# Side-chain changes in a minibinder for peptide deformylase

The target is peptide deformylase from Streptococcaceae.

Target sequence: MSAIKTITKASHLIDMNDIIREGHPTLRAVAQDVTFPLNEDDIILGEKMLQFLKNSQDPVTAEKMELRGGVGLAAPQLDISKRIIAVLIPNPEDKDGNPPKEAYALKEVMYNPRIIAHSVQDAALADGEGCLSVDRVVEGYVIRHSRVTIEYYDKNSDKKKLKLKGYQSIVVQHEIDHTNGIMFFDRINEKNPFEIKEGLLLIE

Starting binder sequence: RRLSPSERRRERRRRRLEEYAREYERLYREWQEARADYARSGSPDDLRRFERAYRRLFAAELKKNAGQLS

The predicted pose of the binder on its target:
């Protein structure tokens, strides 16, 4: 049974057993565009991916299901070579420990996402990047565009455009890379992983 | 022997991540205690403490895993 048929079953909750690991050839393939209007399996897949991110961010659920926390997931990581990504970036509490007015800074499933414009300035997360498909620590700055304009389709097959900066820009670029067979460590300078070239924006 | 700028950044990053992990562990224990207290008392004050402990733990998990992008 194909991965998408297993995952889209009503009772299925995505867990770490569904996530393929470094060395699996699907992680290095260029994924296929989805067609429109979206078929039902692709819509359900996006919903399942977003639910996994919600579960991975809940400390009780994540412990019970033994999940690693995450803010993004790409269909290739589920052995599904399609251009579908999910992003779920929570807002922090305020300084007094109260919940934010909006729970999420970005909550989206994106179909056929692509970068249509980007900044000259580069950026990297100061703490580096990790990936659910990579079972080792890889140190170094992952060099990306500071800002991007993304074009994509949503679950209703509607075309959308989104300008991103900061952490959100980094996360979405990381997920789009998966649909192109690119792993985060491909973007680290191997010889000097913590170099700072002039103009690099480090995101704390 | 002095650390190079790159070595200093690597070491600072490692220390920061260790700090996040320690804070998470501390908040996890506090949440467990608050959960147990509320389970015993059922009081509104213990419910508020339990809810606050959960929110703090949630925030710490985000920091601990912020670099886990997918």
């Amino acid at each position: 049974m194909s991965a998408i048929k297993t995952i889209t079953k009503a009772s299925h909750l995505i867990d770490m057993n569904d996530i393929i690991r470094e060395g699996h050839p699907t992680l290095r393939a260029v994924a296929q565009d989805v067609t429109f209007p979206l078929n039902e399996d692709d819509i359900i897949l996006g919903e399942k991916m977003l639910q996994f991110l919600k579960n991975s961010q809940d400390p009780v659920t994540a412990e019970k299901m033994e999940l690693r926390g995450g803010v993004g997931l790409a269909a290739p990581q589920l052995d599904i070579s399609k251009r579908i990504i999910a992003v779920l970036i929570p807002n922090p509490e305020d300084k007094d420990g109260n919940p934010p007015k909006e729970a999420y800074a970005l909550k989206e499933v994106m179909y056929n996402p692509r970068i249509i414009a980007h900044s000259v300035q580069d950026a990297a997360l100061a703490d580096g990047e990790g990936c659910l498909s990579v079972d080792r620590v890889v140190e170094g700055y992952v060099i990306r565009h500071s800002r991007v304009t993304i074009e994509y389709y949503d679950k209703n097959s509607d075309k959308k455009k989104l300008k991103l900066k900061g952490y959100q820009s980094i996360v979405v670029q990381h997920e789009i890379d998966h649909t192109n067979g690119i792993m985060f460590f491909d973007r680290i300078n191997e010889k000097n992983p913590f170099e700072i070239k002039e103009g690099l924006l480090l995101i704390e | 022997r002095r650390l190079s700028p790159s070595e200093r950044r690597r070491e600072r990053r490692r220390r920061r991540l260790e700090e996040y992990a320690r804070e998470y562990e501390r908040l996890y224990r506090e949440w467990q205690e608050a959960r147990a207290d509320y389970a015993r008392s059922g009081s509104p004050d213990d419910l508020r403490r339990f809810e606050r402990a959960y929110r703090r733990l949630f925030a710490a998990e985000l920091k601990k895993n912020a670099g886990q992008l997918s």

Every structure and every effect on binding described here is a computer prediction, not a measurement.

## F58Y + L62G

Is the F58Y + L62G variant predicted to improve on the starting design? No, it is a large step backward. In the binder's second helix, F58 rests against target Q57 and L62 against target P90. With both changed, the binder has no reliable placement. Glycine removes a hydrophobic side chain and may loosen the helix, but its effect cannot be separated from that of tyrosine's added hydroxyl.

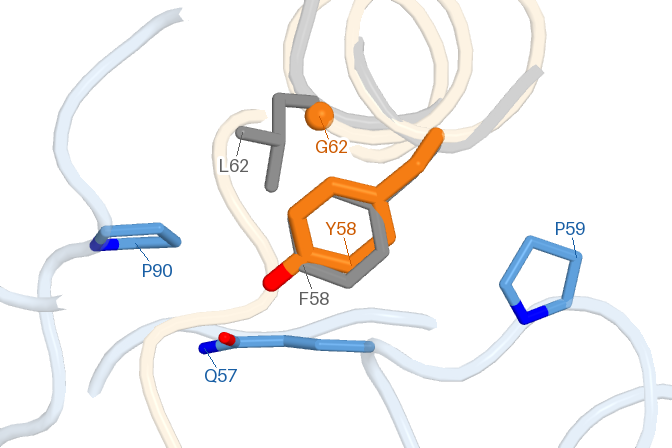
F58Y + L62G laid onto the earlier pose, with old side chains in gray, new ones in orange and target Q57, P59 and P90 in blue. Throughout, dashed lines are the polar contacts of just the one model drawn; the text follows the consensus of the predictions, so the two can differ.

## A59G + S70A

Is binding lost with A59G + S70A? Yes, predicted binding declines steeply. Binder A59 only grazes target E93, whereas the terminal S70 hydrogen-bonds to target Q77, H174 and H178. The variant cannot be placed with confidence, perhaps because alanine lacks serine's hydroxyl, because glycine weakens the second helix, or both.

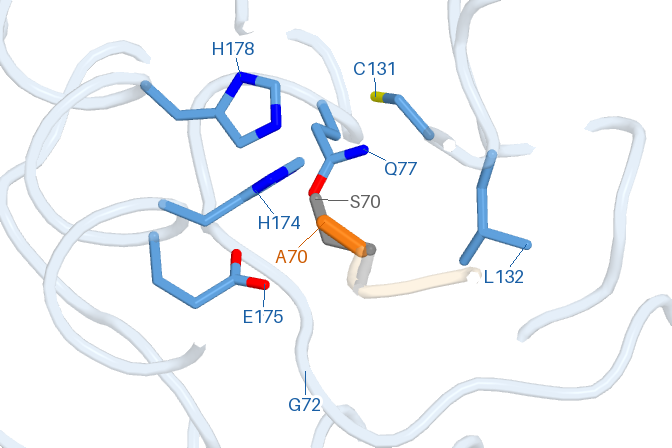
S70A among target Q77, L132, H174 and H178.

## A66D + Q68W

After A66D + Q68W, how well does this binder bind? It is expected to bind far less well. In the binder's tail, the A66 backbone hydrogen-bonds to target Y167, while Q68 bonds to target R68 and lies against G69 and L132. No dependable binding mode remains, suggesting that this stretch cannot accommodate the new charge, the bulky ring or the pair together.

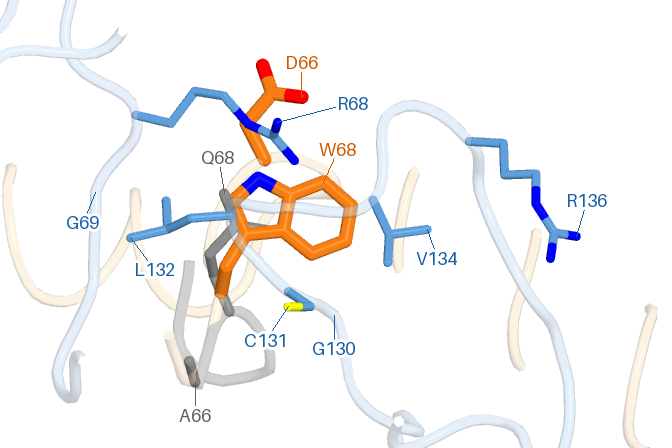
A66D + Q68W near target R68, G69, G130 and L132.

## L17P

What does L17P do to the binder's affinity for the target? It sharply lowers the predicted affinity. Binder L17, in the first helix, hardly reaches target D127, yet the change leaves the whole pose uncertain. Proline cannot donate a backbone hydrogen bond, so it probably distorts the helix that positions other contacts.

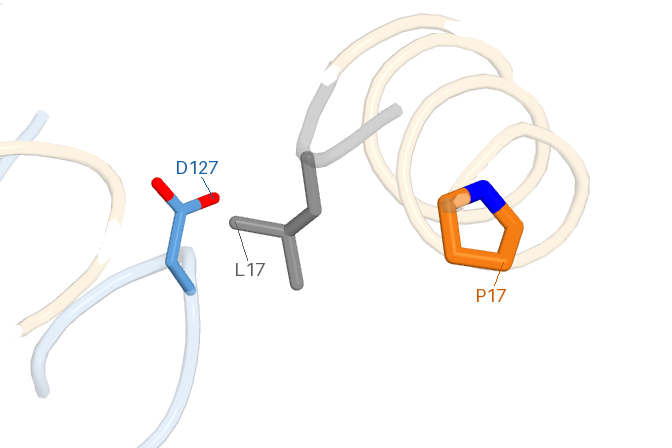
L17P laid onto the earlier pose beside target D127.

## N65Y

Can you explain what N65Y does to binding? It severely impairs modelled binding. Binder N65, at the end of the second helix, just brushes target G69, and the tyrosine variant finds no convincing fit. The contacts give no clear reason, though a large ring may be crowded where the tail begins.

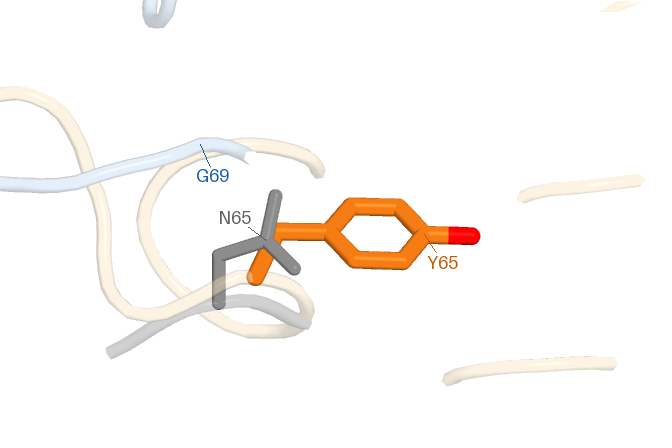
N65Y laid onto the earlier pose beside target G69.

## R52P

Is R52P predicted to improve on the current lead, still the starting design? No, it falls far behind. Binder R52 hydrogen-bonds to the backbone of target D96, while the variant has no trustworthy position on the target. Proline cannot supply that bond and probably also kinks the second helix.

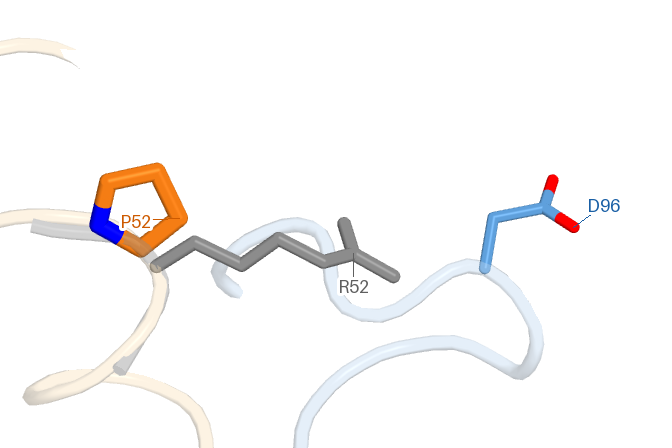
R52P laid onto the earlier pose beside target D96.

## E61Y

Is binding lost with E61Y? No, a large gain is predicted. Binder E61, in the second helix, only skims the target around S56 and P59. Tyrosine hydrogen-bonds to the backbone of target S56 and presses against Q57, D58 and P59. A neutral ring plausibly covers this surface better than a carboxylate near the acidic D58.

Elsewhere, binder Y24 meets target P59 and binder Q68 gains a backbone bond to target V71, although binder F58 leaves target Q57. E61Y is carried forward in the current lead.

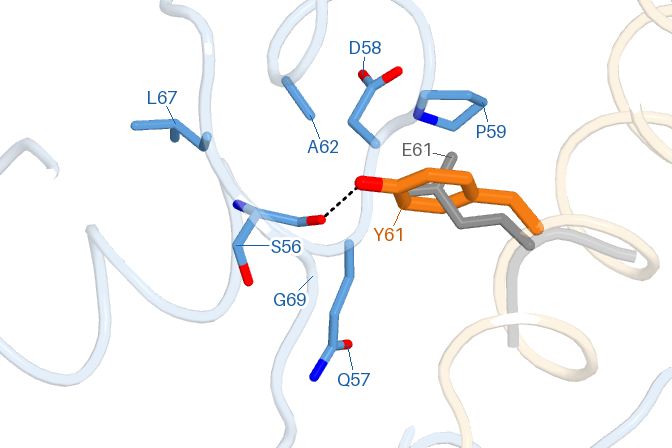
E61Y beside target S56, Q57, D58 and P59.

## S6Y

After S6Y, how well does this binder bind? Less well than the current lead, according to the prediction. Binder S6, early in the first helix, hydrogen-bonds to target N192 and the backbone of F194. Tyrosine still touches F194 but makes neither bond, and binder R14 loses its salt bridge to target E139. A small polar side chain seems better suited here.

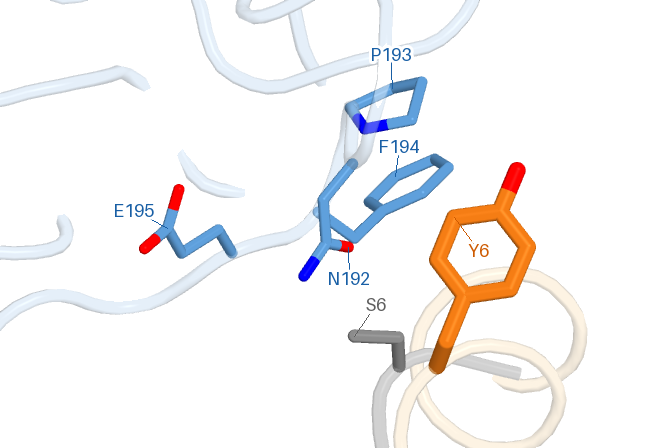
S6Y beside target N192, P193 and F194.

## R10Y

What does R10Y do to affinity? It lowers the computed affinity. Binder R10 forms a salt bridge with target E139 and lies against F194. Tyrosine gives up the bridge but reaches target G140 and Y141, hydrogen-bonding to the G140 backbone. Meanwhile, binder R13 loses its hold on target E139 and F194, and binder R9 loses its bond to F194. The ring may cost its neighbours more than it adds.

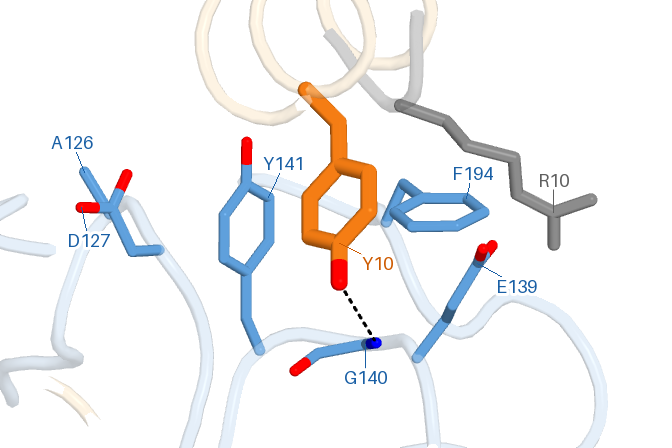
R10Y among target E139, G140, Y141 and F194.

## Y61E + L69I

How does Y61E + L69I affect binding? It greatly impairs predicted binding. Returning binder position 61 to glutamate gives up the bond to target S56 and the packing along Q57 to P59. In the tail, I69 retains the contacts of L69 with target V171 and H174, but not with L125 or Y167. Given the effect of E61Y alone, the reversal probably explains much of the decline.

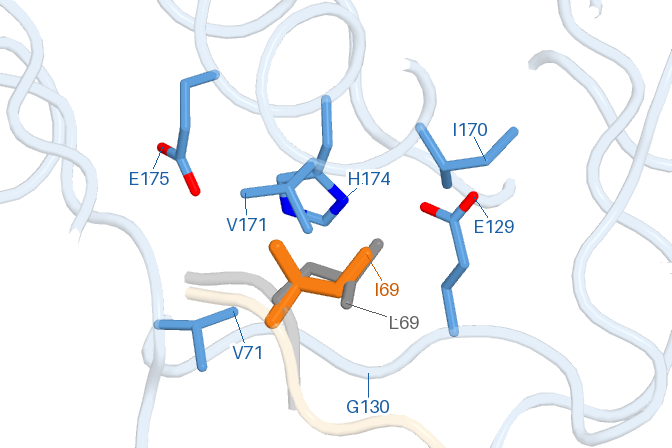
L69I among target V71, E129, V171 and H174.

## Y24V

Is Y24V predicted to be an improvement on the current lead? No, it is a major setback. Binder Y24 reaches from the first helix to target P59, and with valine the complex cannot be modelled confidently. Valine is shorter and less favorable in helices, so either lost reach or a less stable fold could be responsible.

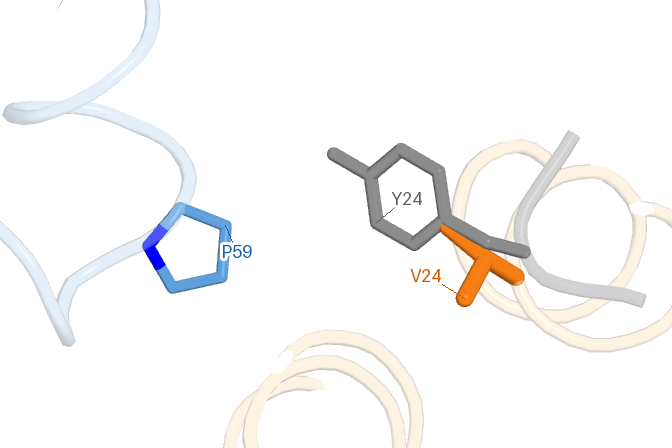
Y24V near target P59.

## R13W + Y54S

Is binding lost with R13W + Y54S? No, predicted binding rises substantially. In the binder's first helix, W13 keeps arginine's hydrogen bond to the target D127 backbone and its packing against D127 and F194. It trades the salt bridge with target E139 for packing against V137 and E139, plausibly because indole combines a broad face with a hydrogen-bond donor.

In the second helix, S54 touches target P59, whereas Y54 bonds to target D58 and touches V60. Binder Y20 also gains a bond to target D127. Neither change can be credited alone, and both join E61Y in the current lead.

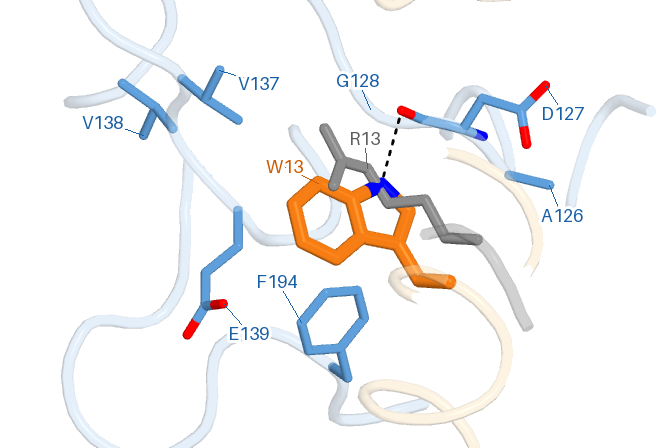
R13W among target D127, V137, E139 and F194.

## R16Y

After R16Y, how well does this binder bind? It is predicted to bind much less well. Binder R16, in the first helix, forms a salt bridge with target D127. Tyrosine instead hydrogen-bonds to D127 and leans on it, while binder Y20 loses those same contacts. The new ring may be displacing its neighbour one helical turn away.

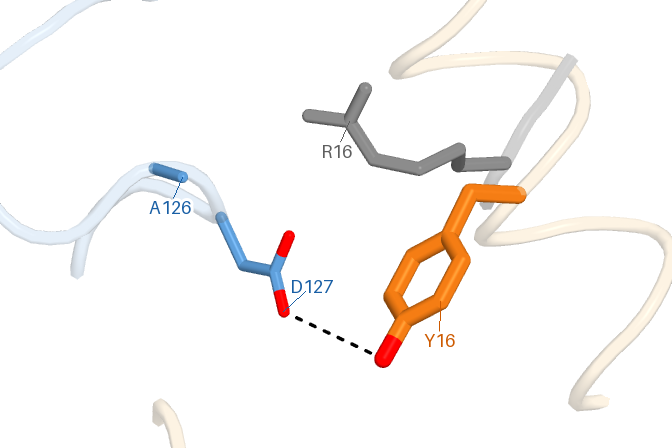
R16Y beside target A126 and D127.

## W13K + A66N

What does W13K + A66N do to affinity? It lowers the expected affinity considerably. Binder K13 still contacts target D127 and F194 but lacks tryptophan's packing against V137 and E139. Binder N66 exchanges alanine's packing against target E129 for hydrogen bonds to the E129 and V138 backbones. Losing the broad ring is a plausible cause, although asparagine may contribute.

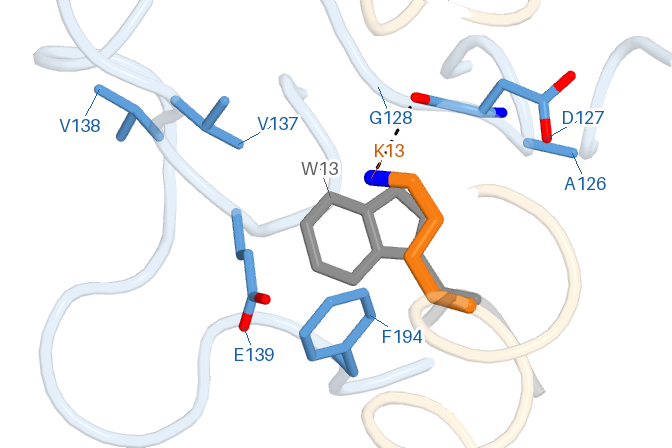
W13K among target D127, V137, E139 and F194.

## R16E

Can you work out what R16E does to binding? It leaves predicted binding about unchanged, and the current lead stays. The salt bridge from binder R16 to target D127 gives way to neighbouring negative charges, but binder K63 now pairs with D127 and may compensate. The original bridge thus looks dispensable, which suggests that the trouble with R16Y lies in its ring.

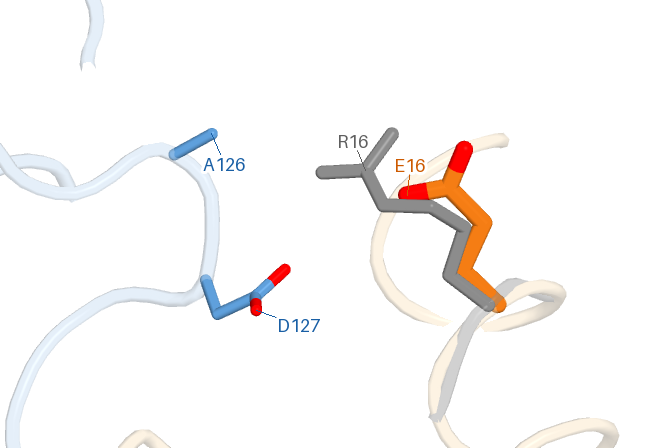
R16E beside target A126 and D127.

## L69M

Is L69M predicted to improve on the current lead? No, the two are roughly equal, and leucine stays. Binder M69 keeps the backbone bonds to target G72 and G130 and nestles among the same residues, including L125, Y167 and V171. It adds contact with target I170 and a backbone bond to V71 without evident benefit. This pocket appears to accept either hydrophobic side chain.

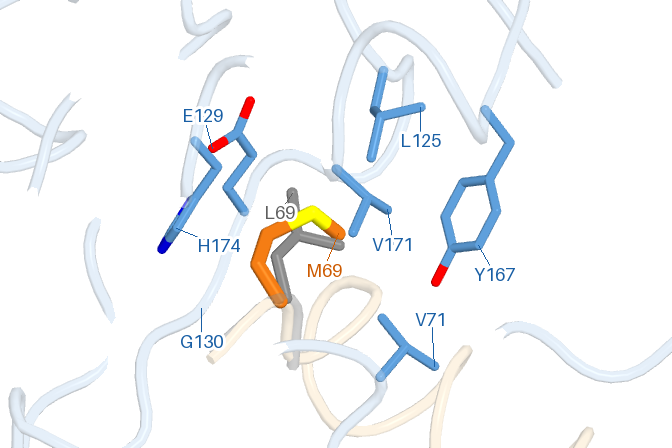
L69M among target L125, Y167, V171 and H174.

## R10A + L69I

Is binding lost with R10A + L69I? No, modelled binding is preserved, though neither change is kept. Binder A10 touches target F194 but lacks arginine's salt bridge to E139, a residue that binder R14 now rests against. Binder I69 again misses target L125 and Y167 while keeping its backbone bonds and adding one to V71. Unless the changes offset each other, both are tolerated, pointing to bulk as the problem in R10Y.

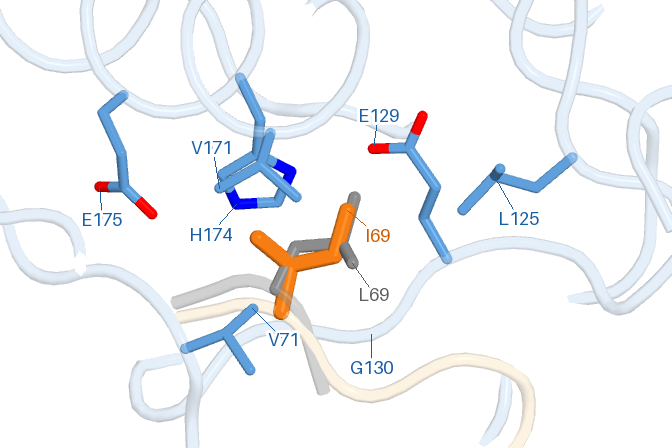
L69I among target V71, L125, V171 and H174.

## Y20K + R35A

After Y20K + R35A, how well does this binder bind? It is expected to bind less well than the current lead. In the first helix, K20 replaces tyrosine's hydrogen bond and packing at target D127 with a salt bridge. Binder R35 touches target V60 and pairs with E63, whereas alanine makes no lasting contact. The new bridge apparently fails to cover these losses, and either change could be responsible.

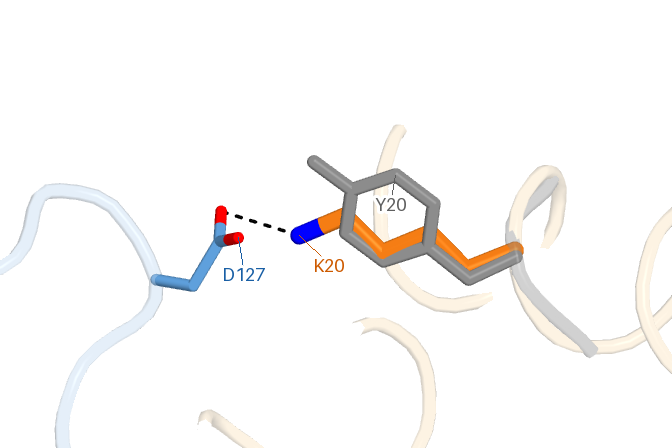
Y20K beside target D127.

## The best design and what the target wants

The best design carries R13W + Y54S + E61Y. It has a confidently modelled interface and is predicted to bind far better than the start.

Final binder sequence: RRLSPSERRRERWRRRLEEYAREYERLYREWQEARADYARSGSPDDLRRFERASRRLFAAYLKKNAGQLS

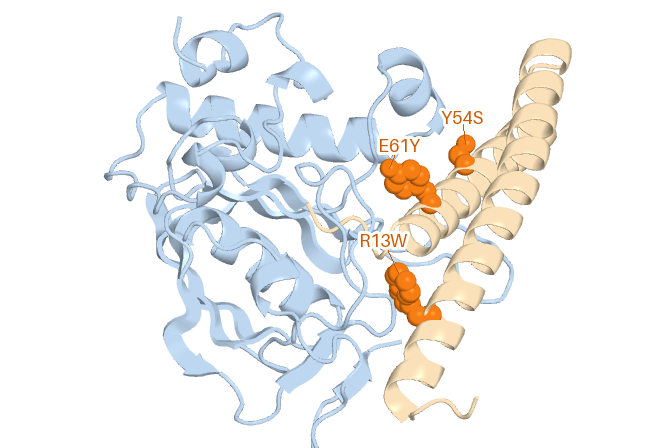
The whole final complex, with the target in pale blue, the binder in pale orange and side chains that differ from the start as orange spheres.

The predictions favor aromatic side chains at particular sites. The clearest is tyrosine at binder position 61, which first lies along target S56 to P59 and sits against target R68 and G69 in the final model. Tryptophan at position 13, covering target D127, V137, E139 and F194, is favored together with serine at 54. The first helix also does best with a small polar residue at 6, and with Y20 and R35 retained as a pair, facing the acidic target D127 and E63.

In the tail, the favored designs keep backbone bonds to target G72, G130 and L132, a hydrophobic side chain at 69, and A66, Q68 and S70, though those three are tested only in paired changes. The salt bridges from binder positions 10 and 16 appear optional. The predictions argue against tyrosine at 6, 10, 16 or 65, valine at 24 and proline within either helix, and, less certainly, against glycine in the second helix.